# Antibody mutations against a DUF86 domain-containing protein

Target, the DUF86 domain-containing protein from a Chloroflexota bacterium: MKKSPKNDPDQLGHILAAAQETQRFLYNHTRQEFDDDRILQLAVEKLAQNIGEAANQLTDQFKSEHEHIPWTKIIGIRHRLVHDFTAVDLDVVWDTVIVEIPDRIAKLQRIPEDN

Starting antibody Fv (heavy chain H:, light chain L:, each numbered sequentially; target residues have no prefix): VH: QVQLVQSGAEVKKPGSSVKVSCKASGGTLRVYTISWVRQAPGQGLEWMGWIFRAFDQTNYAQKFQGRVIITADESSNTAYMELNSLKSEDTAVYYCAKDIDYRVNGNEIIFAIAFDIWGQGTMVTVSS VL: DIVLTQTPLSLPVSLGDQASISCRSSQSLLNRYGNTNLHWYLQKPGQSPKLLIYKVSNRQSGVPDRFSGSGSGTDFTLKISRVEAEDLGVYFCSQLDDDNTVTFGAGTKLELK

A model of the two together, with the target as the first chain:
């Protein structure tokens, strides 16, 4: 899909929705419960990848207008989670979803709506 | 499997400082709570403090507040404990240890601090 | 500030005996989340401590089922149903308080008669 400024609001909406769903899935979970739940692992891995994909579809203009958001790190989520085709590192997934994603939500929620 | 490997034994003079390292393998230290626990010869276990590097949190035992500094370096996957103003009473084996689990509840982290993985220990001898 | 008092300090046994070790806290360990963070370790000579039981009664992976933990409030017990040679060593309890600080009991040495 080509990048277009008029698609930026939709991509931001997808990022926020997936990030919030990730937080909802992990609410009141321990690290051990996450390690023992393969379905939960796959669900949050896919949500995290979708966040990176949606961020990758944002225009450079949009990203330059919001430089306080670490777009390179957000886009890199999908590469960190799928780069090794043989195994997924659960420490990386966990760090992404408990540290990186909540921080990104707080920053993204400060962007003014333009709908 | 997570493993913790510590730096070698040290002999120190009173008044000096020591910095013990704890390198993690088989896991990313950043998302674990790492504690330092010491044991003087013939004595029990004494907790010194912990670090949770992912959230930049540290907590120190009152006895060591102001003398101990616990840090972690993400790039080397290594935690450090520095103990300053050494006395002979600080002669002990120093262990690093990993917490077994923690719970995430919104913005709150709920700890257990049960040490499921321990380093091999580092003997620090303080003598003149 | 929470003091853990272990009894006895030395527990002589014969192999095959049942053993019971007590840990008493200076105040209730039931925290504000409804959890009790009371844990048990075994340390053999020249070795690092090894986790046996966490949160009062949960056996760590690889720990035989002859080990059990129980208790609530201020009084906790570690039991070994049939002592084996590899069980000899020093047992410590530990706790986490609401300020996220840790203390240990003084230890109980399990040794042959």
């Amino acid at each position: 899909m080509k990048k277009s400024p008029k698609n930026d609001p939709d991509q931001l909406g997808h990022i926020l929705a997936a990030a919030q769903e990730t937080q909802r899935f992990l609410y009141n979970h321990t690290r051990q419960e996450f390690d023992d739940d393969r379905i939960l692992q796959l669900a949050v891995e896919k949500l995290a990848q979708n966040i990176g994909e949606a961020a990758n579809q944002l225009t450079d203009q949009f990203k330059s207008e919001h430089e306080h958001i670490p777009w390179t790190k957000i886009i890199g989520i999908r590469h960190r989670l799928v780069h090794d085709f043989t195994a997924v590192d659960l420490d990386v997934v966990w760090d992404t979803v408990i540290v990186e994603i909540p921080d990104r939500i707080a920053k993204l929620q400060r962007i003014p709506e333009d709908n | 499997q997570v493993q913790l490997v510590q730096s070698g034994a040290e002999v120190k003079k009173p008044g000096s400082s020591v910095k013990v390292s704890c390198k993690a393998s088989g896991g990313t230290l950043r998302v674990y709570t790492i504690s330092w626990v010491r044991q003087a010869p013939g004595q029990g276990l004494e907790w010194m403090g912990w670090i949770f590097r992912a959230f930049d949190q540290t907590n120190y035992a009152q006895k060591f507040q102001g003398r101990v500094i616990i840090t972690a370096d993400e790039s080397s996957n290594t935690a450090y404990m520095e103990l300053n103003s050494l006395k002979s009473e600080d002669t002990a084996v120093y262990y690093c240890a990993k917490d077994i689990d923690y719970r995430v509840n919104g913005n709150e982290i709920i700890f257990a601090i049960a040490f499921d993985i321990w380093g091999q220990g580092t003997m620090v001898t303080v003598s003149s | 500030d929470i003091v853990l008092t272990q009894t006895p300090l030395s527990l002589p046994v014969s192999l095959g005996d049942q053993a019971s070790i007590s840990c008493r806290s200076s105040q209730s360990l039931l925290n504000r989340y409804g959890n009790t963070n009371l844990h048990w370790y075994l340390q053999k000579p020249g070795q690092s401590p090894k986790l046996l039981i966490y949160k009062v009664s949960n056996r760590q992976s690889g720990v035989p089922d002859r080990f059990s933990g129980s208790g609530s409030g201020t009084d906790f017990t570690l039991k070994i149903s049939r002592v084996e040679a590899e069980d000899l060593g020093v047992y410590f309890c530990s706790q986490l308080d609401d300020d996220n600080t840790v203390t240990f009991g003084a230890g109980t040495k399990l040794e042959l008669k």

All structures and binding effects described here are computed predictions, not measurements.

## Asparagine in place of H:Arg30, leucine in place of H:Ala54, tryptophan in place of H:Tyr102

What follows from one mutation in each heavy-chain CDR?

Prediction: This mutant is expected to be a much weaker binder, with no reliable placement on the target. In the starting design, which remains the current lead, H:Arg30 forms a salt bridge with Asp95 and H:Ala54 grazes Val99. H:Tyr102 hydrogen-bonds to Trp94 and lies against Trp94 and Ile98. Lost charge or added bulk could be responsible.

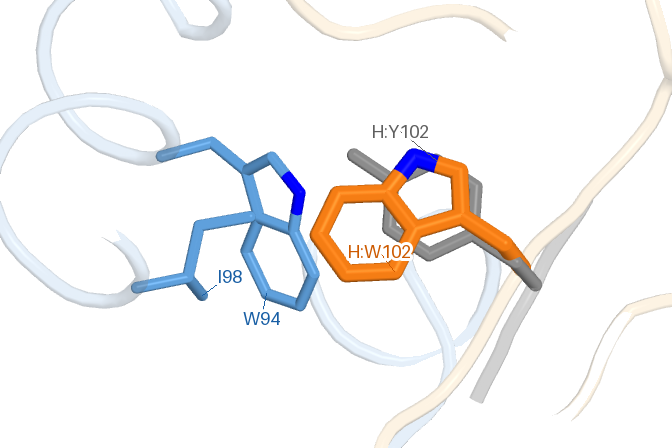
Tryptophan (new, orange) in place of H:Tyr102 (old, gray), overlaid on the starting pose beside target Trp94 and Ile98 (blue). Each close-up shows one of several predicted models, with close polar atoms joined by dashes; a bond that most other predictions lack is treated as absent in the text.

## Lysine in place of H:Ala114

How does adding a positive charge here in CDR-H3 affect the design?

Prediction: The mutation is computed to be favorable and is carried forward. Neither side chain touches the target steadily, so direct contacts do not explain the gain. Elsewhere, H:Ile100 gains packing against Arg31 and Trp94, while H:Tyr102 loses its backbone hydrogen bond to Arg31, suggesting that the loop shifts.

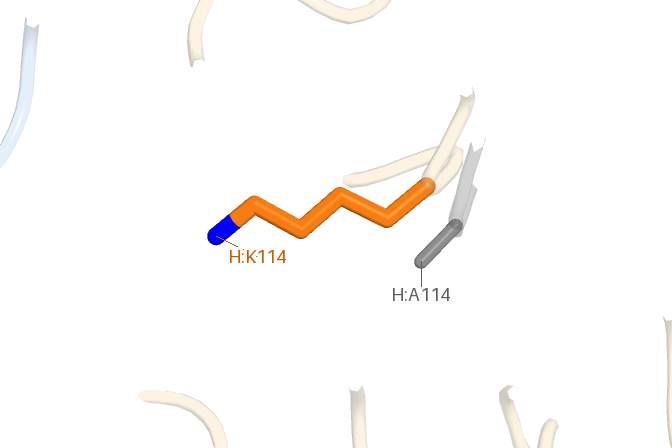
Lysine in place of H:Ala114, with no target residue near enough to draw.

## Tyrosine in place of H:Ile100, isoleucine in place of H:Ala112, valine in place of L:Leu30

What happens when two CDR-H3 side chains grow and one in CDR-L1 shrinks?

Prediction: This mutant is a better predicted binder and becomes the current lead. H:Tyr100 rests against Arg31 and Gln32, whereas isoleucine met Arg31 and Trp94, and H:Tyr102 recovers its backbone bond. A flat, polar aromatic may suit these long polar side chains. The other mutations make no steady target contact but could contribute indirectly.

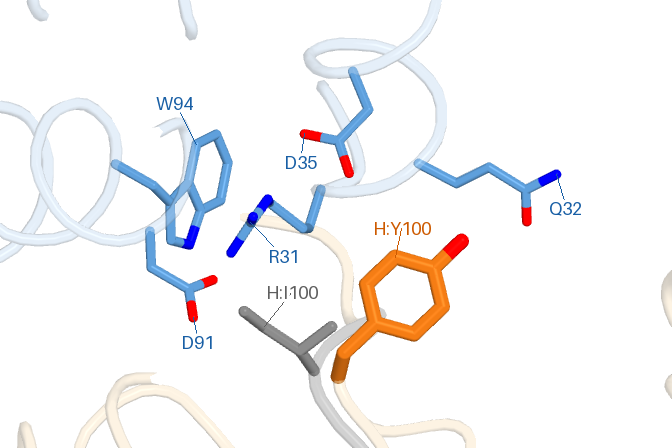
Tyrosine in place of H:Ile100, near target Arg31, Gln32 and Trp94.

## Leucine in place of H:Tyr32, isoleucine in place of H:Phe55, glutamate in place of L:Tyr54

What is the effect of replacing aromatics in CDR-H1, CDR-H2 and the light-chain framework?

Prediction: The combination is predicted to be very harmful and is dropped. Leucine loses the hydrogen bond and packing that H:Tyr32 made with Asp91. H:Phe55 lay against Ile98, but isoleucine only brushes Val99. Glutamate gives up a marginal contact with Gln32. The shorter side chains plausibly lack the necessary reach.

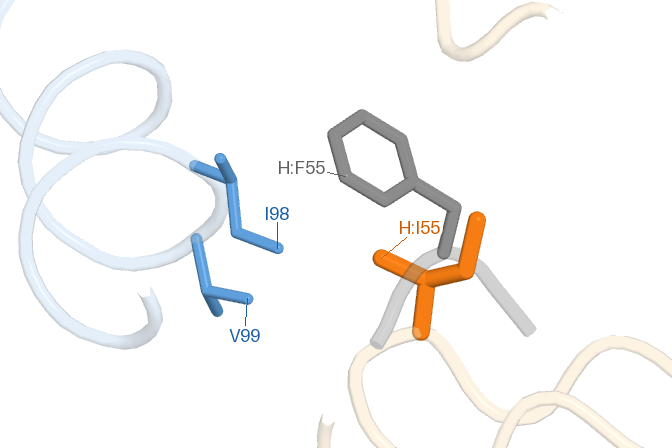
Isoleucine in place of H:Phe55, near target Ile98 and Val99.

## Leucine in place of H:Tyr100, asparagine in place of H:Asp101, lysine in place of H:Tyr102

How do three consecutive CDR-H3 mutations fare?

Prediction: They are computed to be strongly unfavorable and are not kept; no dependable complex emerges. The original trio packs against Arg31, Gln32, Trp94 and Ile98, with H:Asp101 hydrogen-bonding to the target backbone. Neutralizing that aspartate and bringing lysine to a hydrophobic patch may both be costly.

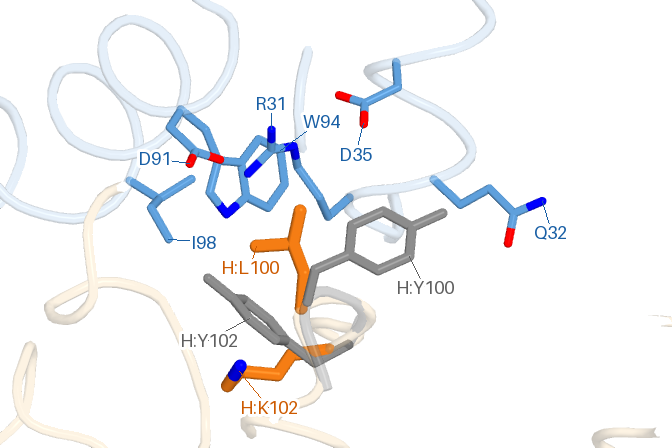
Lysine in place of H:Tyr102 and leucine in place of H:Tyr100, overlaid on the earlier pose near target Arg31, Gln32, Trp94 and Ile98.

## Leucine in place of H:Tyr100, aspartate in place of H:Asn105, leucine in place of H:Ile113

What about mutations spread along CDR-H3?

Prediction: This is a far poorer predicted binder, so the current lead stands. H:Leu100 keeps contact with Arg31 but loses Gln32. H:Asp105 preserves the hydrogen bond and packing with Tyr27, and H:Leu113, like isoleucine, has no steady target partner. H:Val104 also loses its backbone bond to His29, and H:Phe55 moves from Ile98 to Val99, so the cost may be distributed.

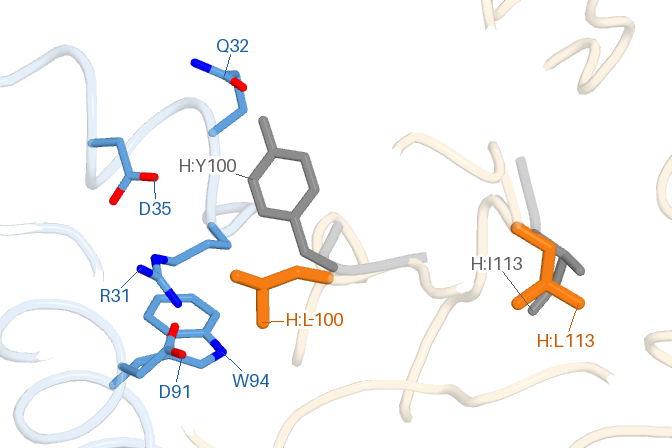
Leucine in place of both H:Tyr100 and H:Ile113, with target Arg31, Gln32 and Trp94.

## Tyrosine in place of H:Arg30

What does trading a charge for a ring do in CDR-H1?

Prediction: It is predicted to be highly deleterious and is set aside. Arginine forms salt bridges with Asp95 and Glu100, whereas tyrosine merely skims Asp95 and Val99. This acidic helical surface appears to favor a positive partner.

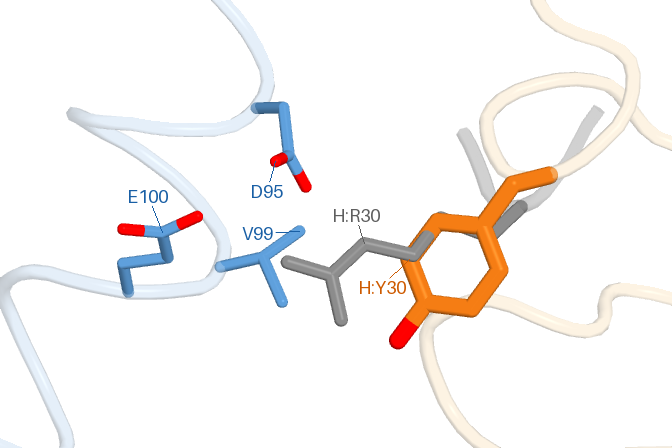
Tyrosine in place of H:Arg30, near target Asp95, Val99 and Glu100.

## Tyrosine in place of H:Phe111, lysine in place of L:Arg32, leucine in place of L:Asn37

How does this mix of CDR-H3 and CDR-L1 mutations compare?

Prediction: It is predicted to be neutral, leaving the current lead unchanged. None of these positions steadily contacts the target before or after, which may explain the tolerance. H:Arg30 loses its Glu100 salt bridge while gaining packing against Asp95, suggesting that this particular bridge is dispensable.

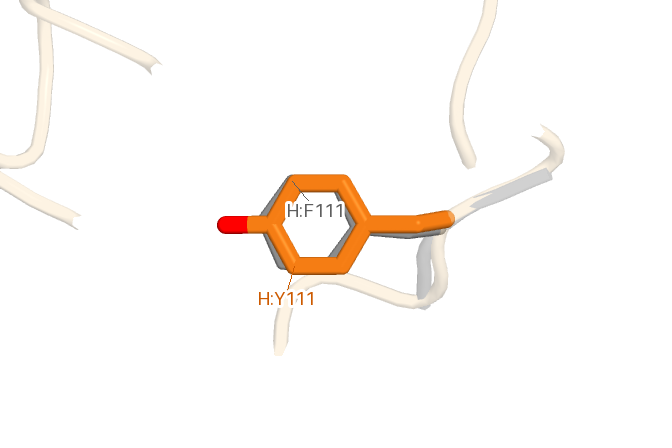
Tyrosine in place of H:Phe111, with no target residue close enough to show.

## Arginine in place of H:Val31, serine in place of H:Asp101, tryptophan in place of H:Asn105

What results from changing size and charge across CDR-H1 and CDR-H3?

Prediction: A much weaker binder is expected, with no trustworthy binding orientation, and the mutant is discarded. In the current lead, H:Val31 sits against Trp94 and Asp95, H:Asp101 bonds to the target backbone, and H:Asn105 bonds to Tyr27. Crowding or lost hydrogen bonds could explain the result.

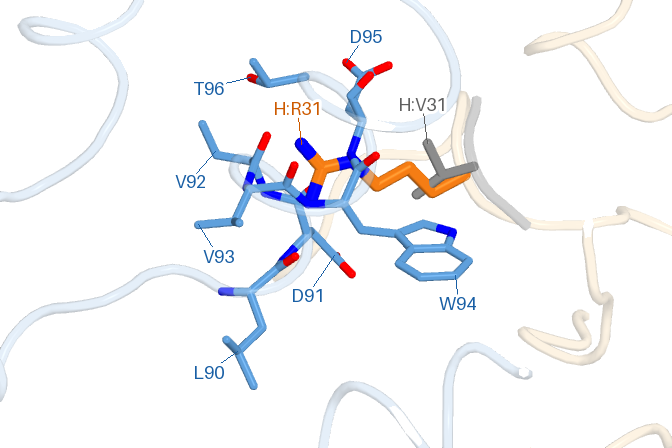
Arginine in place of H:Val31, overlaid on the earlier pose near target Asp91, Trp94 and Asp95.

## Tyrosine in place of H:Arg103

How does an aromatic compare with arginine here in CDR-H3?

Prediction: The mutation is computed to be unfavorable, so arginine stays. It forms a salt bridge with Glu33, hydrogen-bonds to the side chain and backbone of Asn28, and lies along Asn28 and Thr30. Tyrosine retains only the Thr30 packing, probably because it lacks arginine's charge and multiple hydrogen-bond donors.

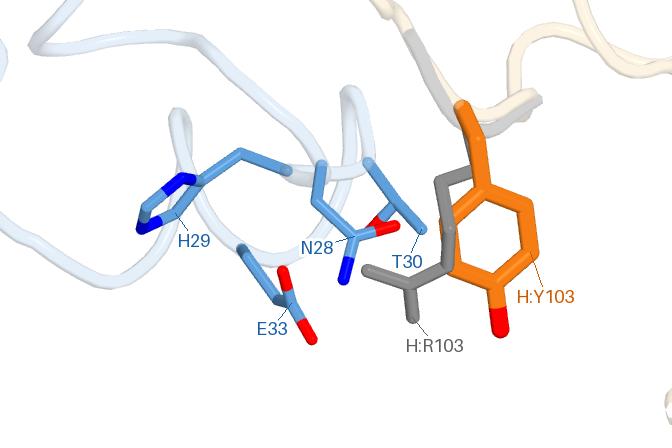
Tyrosine in place of H:Arg103, near target Asn28, Thr30 and Glu33.

## Asparagine in place of H:Val104

What if this CDR-H3 side chain becomes polar?

Prediction: The mutant is a poorer predicted binder and is not adopted. The backbone hydrogen bonds to Asn28 and His29 survive, but valine's packing against Trp94 disappears. Neighboring H:Arg103 and H:Asn105 also lose hydrogen bonds to Asn28 and Tyr27, respectively. A nonpolar side chain may help seat the loop against the tryptophan ring.

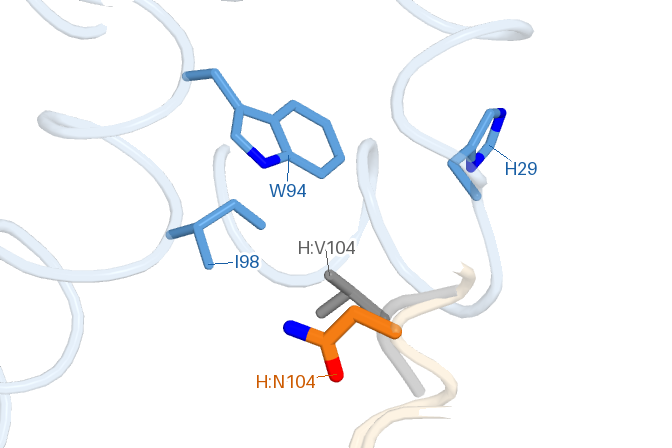
Asparagine in place of H:Val104, near target His29, Trp94 and Ile98.

## Threonine in place of H:Asp101, isoleucine in place of H:Val104, histidine in place of H:Asn105

How does CDR-H3 respond to losing a charge and gaining some bulk?

Prediction: These mutations are predicted to be very harmful and are left behind; the binding geometry becomes uncertain. The original side chains engage the Arg31 and Gln32 backbone, Trp94 and Tyr27, respectively. Losing the carboxylate is a plausible cause, but isoleucine and histidine cannot be judged separately.

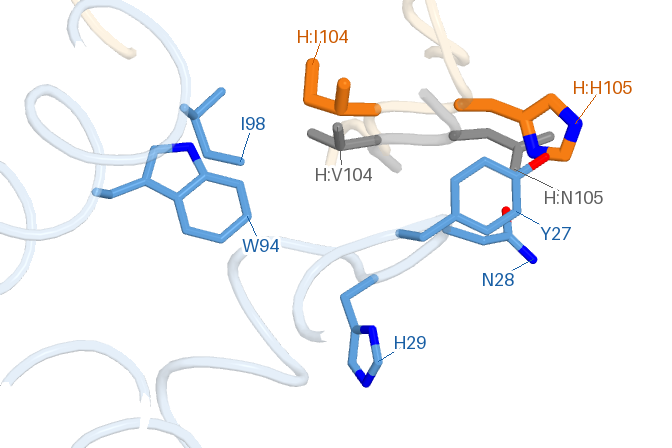
Isoleucine in place of H:Val104 and histidine in place of H:Asn105, near target Tyr27, Asn28, His29 and Trp94.

## Leucine in place of H:Tyr102, phenylalanine in place of H:Asn105, threonine in place of L:Tyr54

What comes of two nonpolar CDR-H3 replacements plus a framework mutation?

Prediction: The mutant is expected to be a far weaker binder, and the current lead holds. H:Leu102 keeps the Arg31 backbone bond and Trp94 packing but loses the Trp94 hydrogen bond and Ile98 contact. H:Phe105 touches Tyr27 and Asn28 without asparagine's hydrogen bond, and L:Thr54 loses a faint Gln32 contact. Packing alone may not replace the polar interactions.

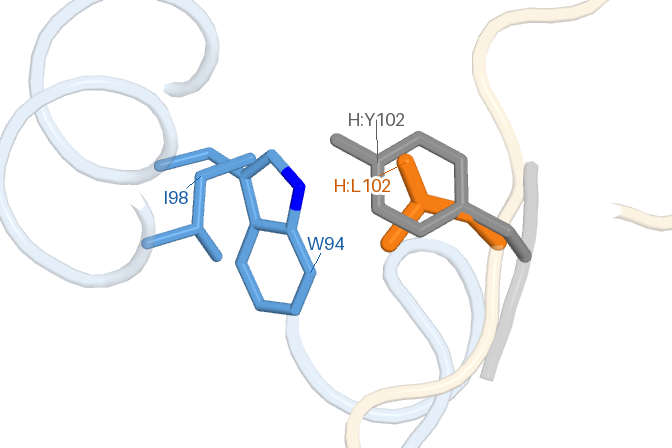
Leucine in place of H:Tyr102, near target Trp94 and Ile98.

## Lysine in place of H:Gly27, asparagine in place of H:Tyr100, isoleucine in place of H:Asp101

How does a new CDR-H1 charge fare alongside two CDR-H3 mutations?

Prediction: The set is predicted to be strongly deleterious and is not retained; it cannot be placed reliably. H:Gly27 only grazed Asp91, while H:Tyr100 and H:Asp101 both engaged Arg31 and Gln32. Asparagine offers less packing surface and isoleucine's side chain cannot hydrogen-bond, although lysine may also contribute.

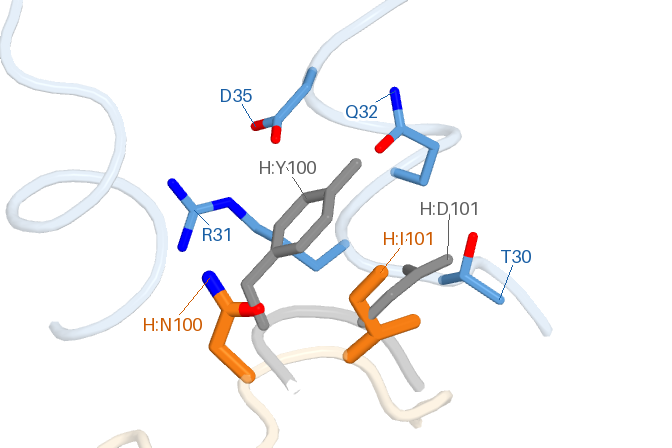
Isoleucine in place of H:Asp101 and asparagine in place of H:Tyr100, near target Thr30, Arg31 and Gln32.

## Serine in place of H:Asp101

What does this CDR-H3 mutation do alone?

Prediction: It is computed to be highly unfavorable, giving no credible bound arrangement, and aspartate stays. The carboxylate accepts hydrogen bonds from the backbone of Arg31 and Gln32 at the start of a helix, where negative charge is generally welcome. Short, neutral serine is probably a poor substitute. This fits the large predicted losses in the mutants carrying asparagine, threonine or isoleucine here.

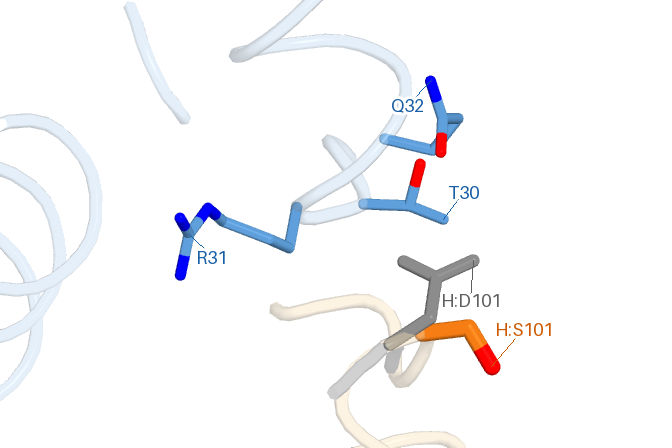
Serine in place of H:Asp101, near target Thr30, Arg31 and Gln32.

## What this target wants from a binder

The best design overall carries tyrosine in place of H:Ile100, isoleucine in place of H:Ala112, lysine in place of H:Ala114 and valine in place of L:Leu30. It is a far better predicted binder than the start, with a confidently modelled interface.

Final sequence: VH: QVQLVQSGAEVKKPGSSVKVSCKASGGTLRVYTISWVRQAPGQGLEWMGWIFRAFDQTNYAQKFQGRVIITADESSNTAYMELNSLKSEDTAVYYCAKDYDYRVNGNEIIFIIKFDIWGQGTMVTVSS VL: DIVLTQTPLSLPVSLGDQASISCRSSQSLVNRYGNTNLHWYLQKPGQSPKLLIYKVSNRQSGVPDRFSGSGSGTDFTLKISRVEAEDLGVYFCSQLDDDNTVTFGAGTKLELK

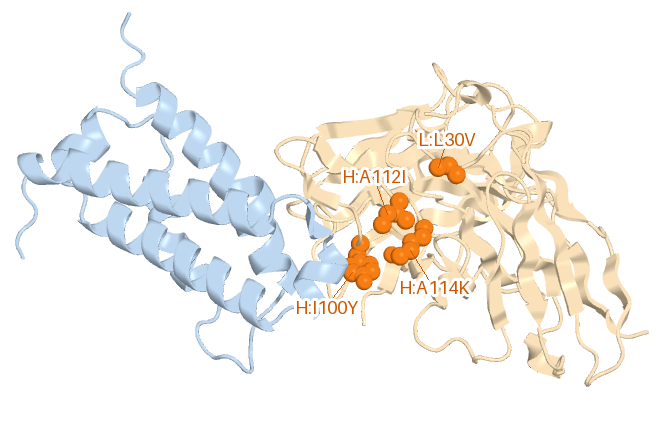
The final complex, with the target pale blue, the binder pale orange and the mutated side chains as orange spheres.

The predictions favor a CDR-H3 that pairs with the target backbone between Asn28 and Gln32 while covering Trp94. Single mutations give the clearest guidance: keep negative H:Asp101 at the helix start, positive H:Arg30 near Asp95, positive H:Arg103 near Glu33, and nonpolar H:Val104 against Trp94. H:Lys114 is favored too, apparently indirectly.

Combined mutations more tentatively support aromatics at H:Tyr32, H:Phe55, H:Tyr100 and H:Tyr102, a compact H:Val31, and a hydrogen-bonding H:Asn105 beside Tyr27. The predictions argue against removing the complementary charges, shrinking the contacting rings, or putting polar side chains in place of hydrophobic packing at Trp94 and Ile98.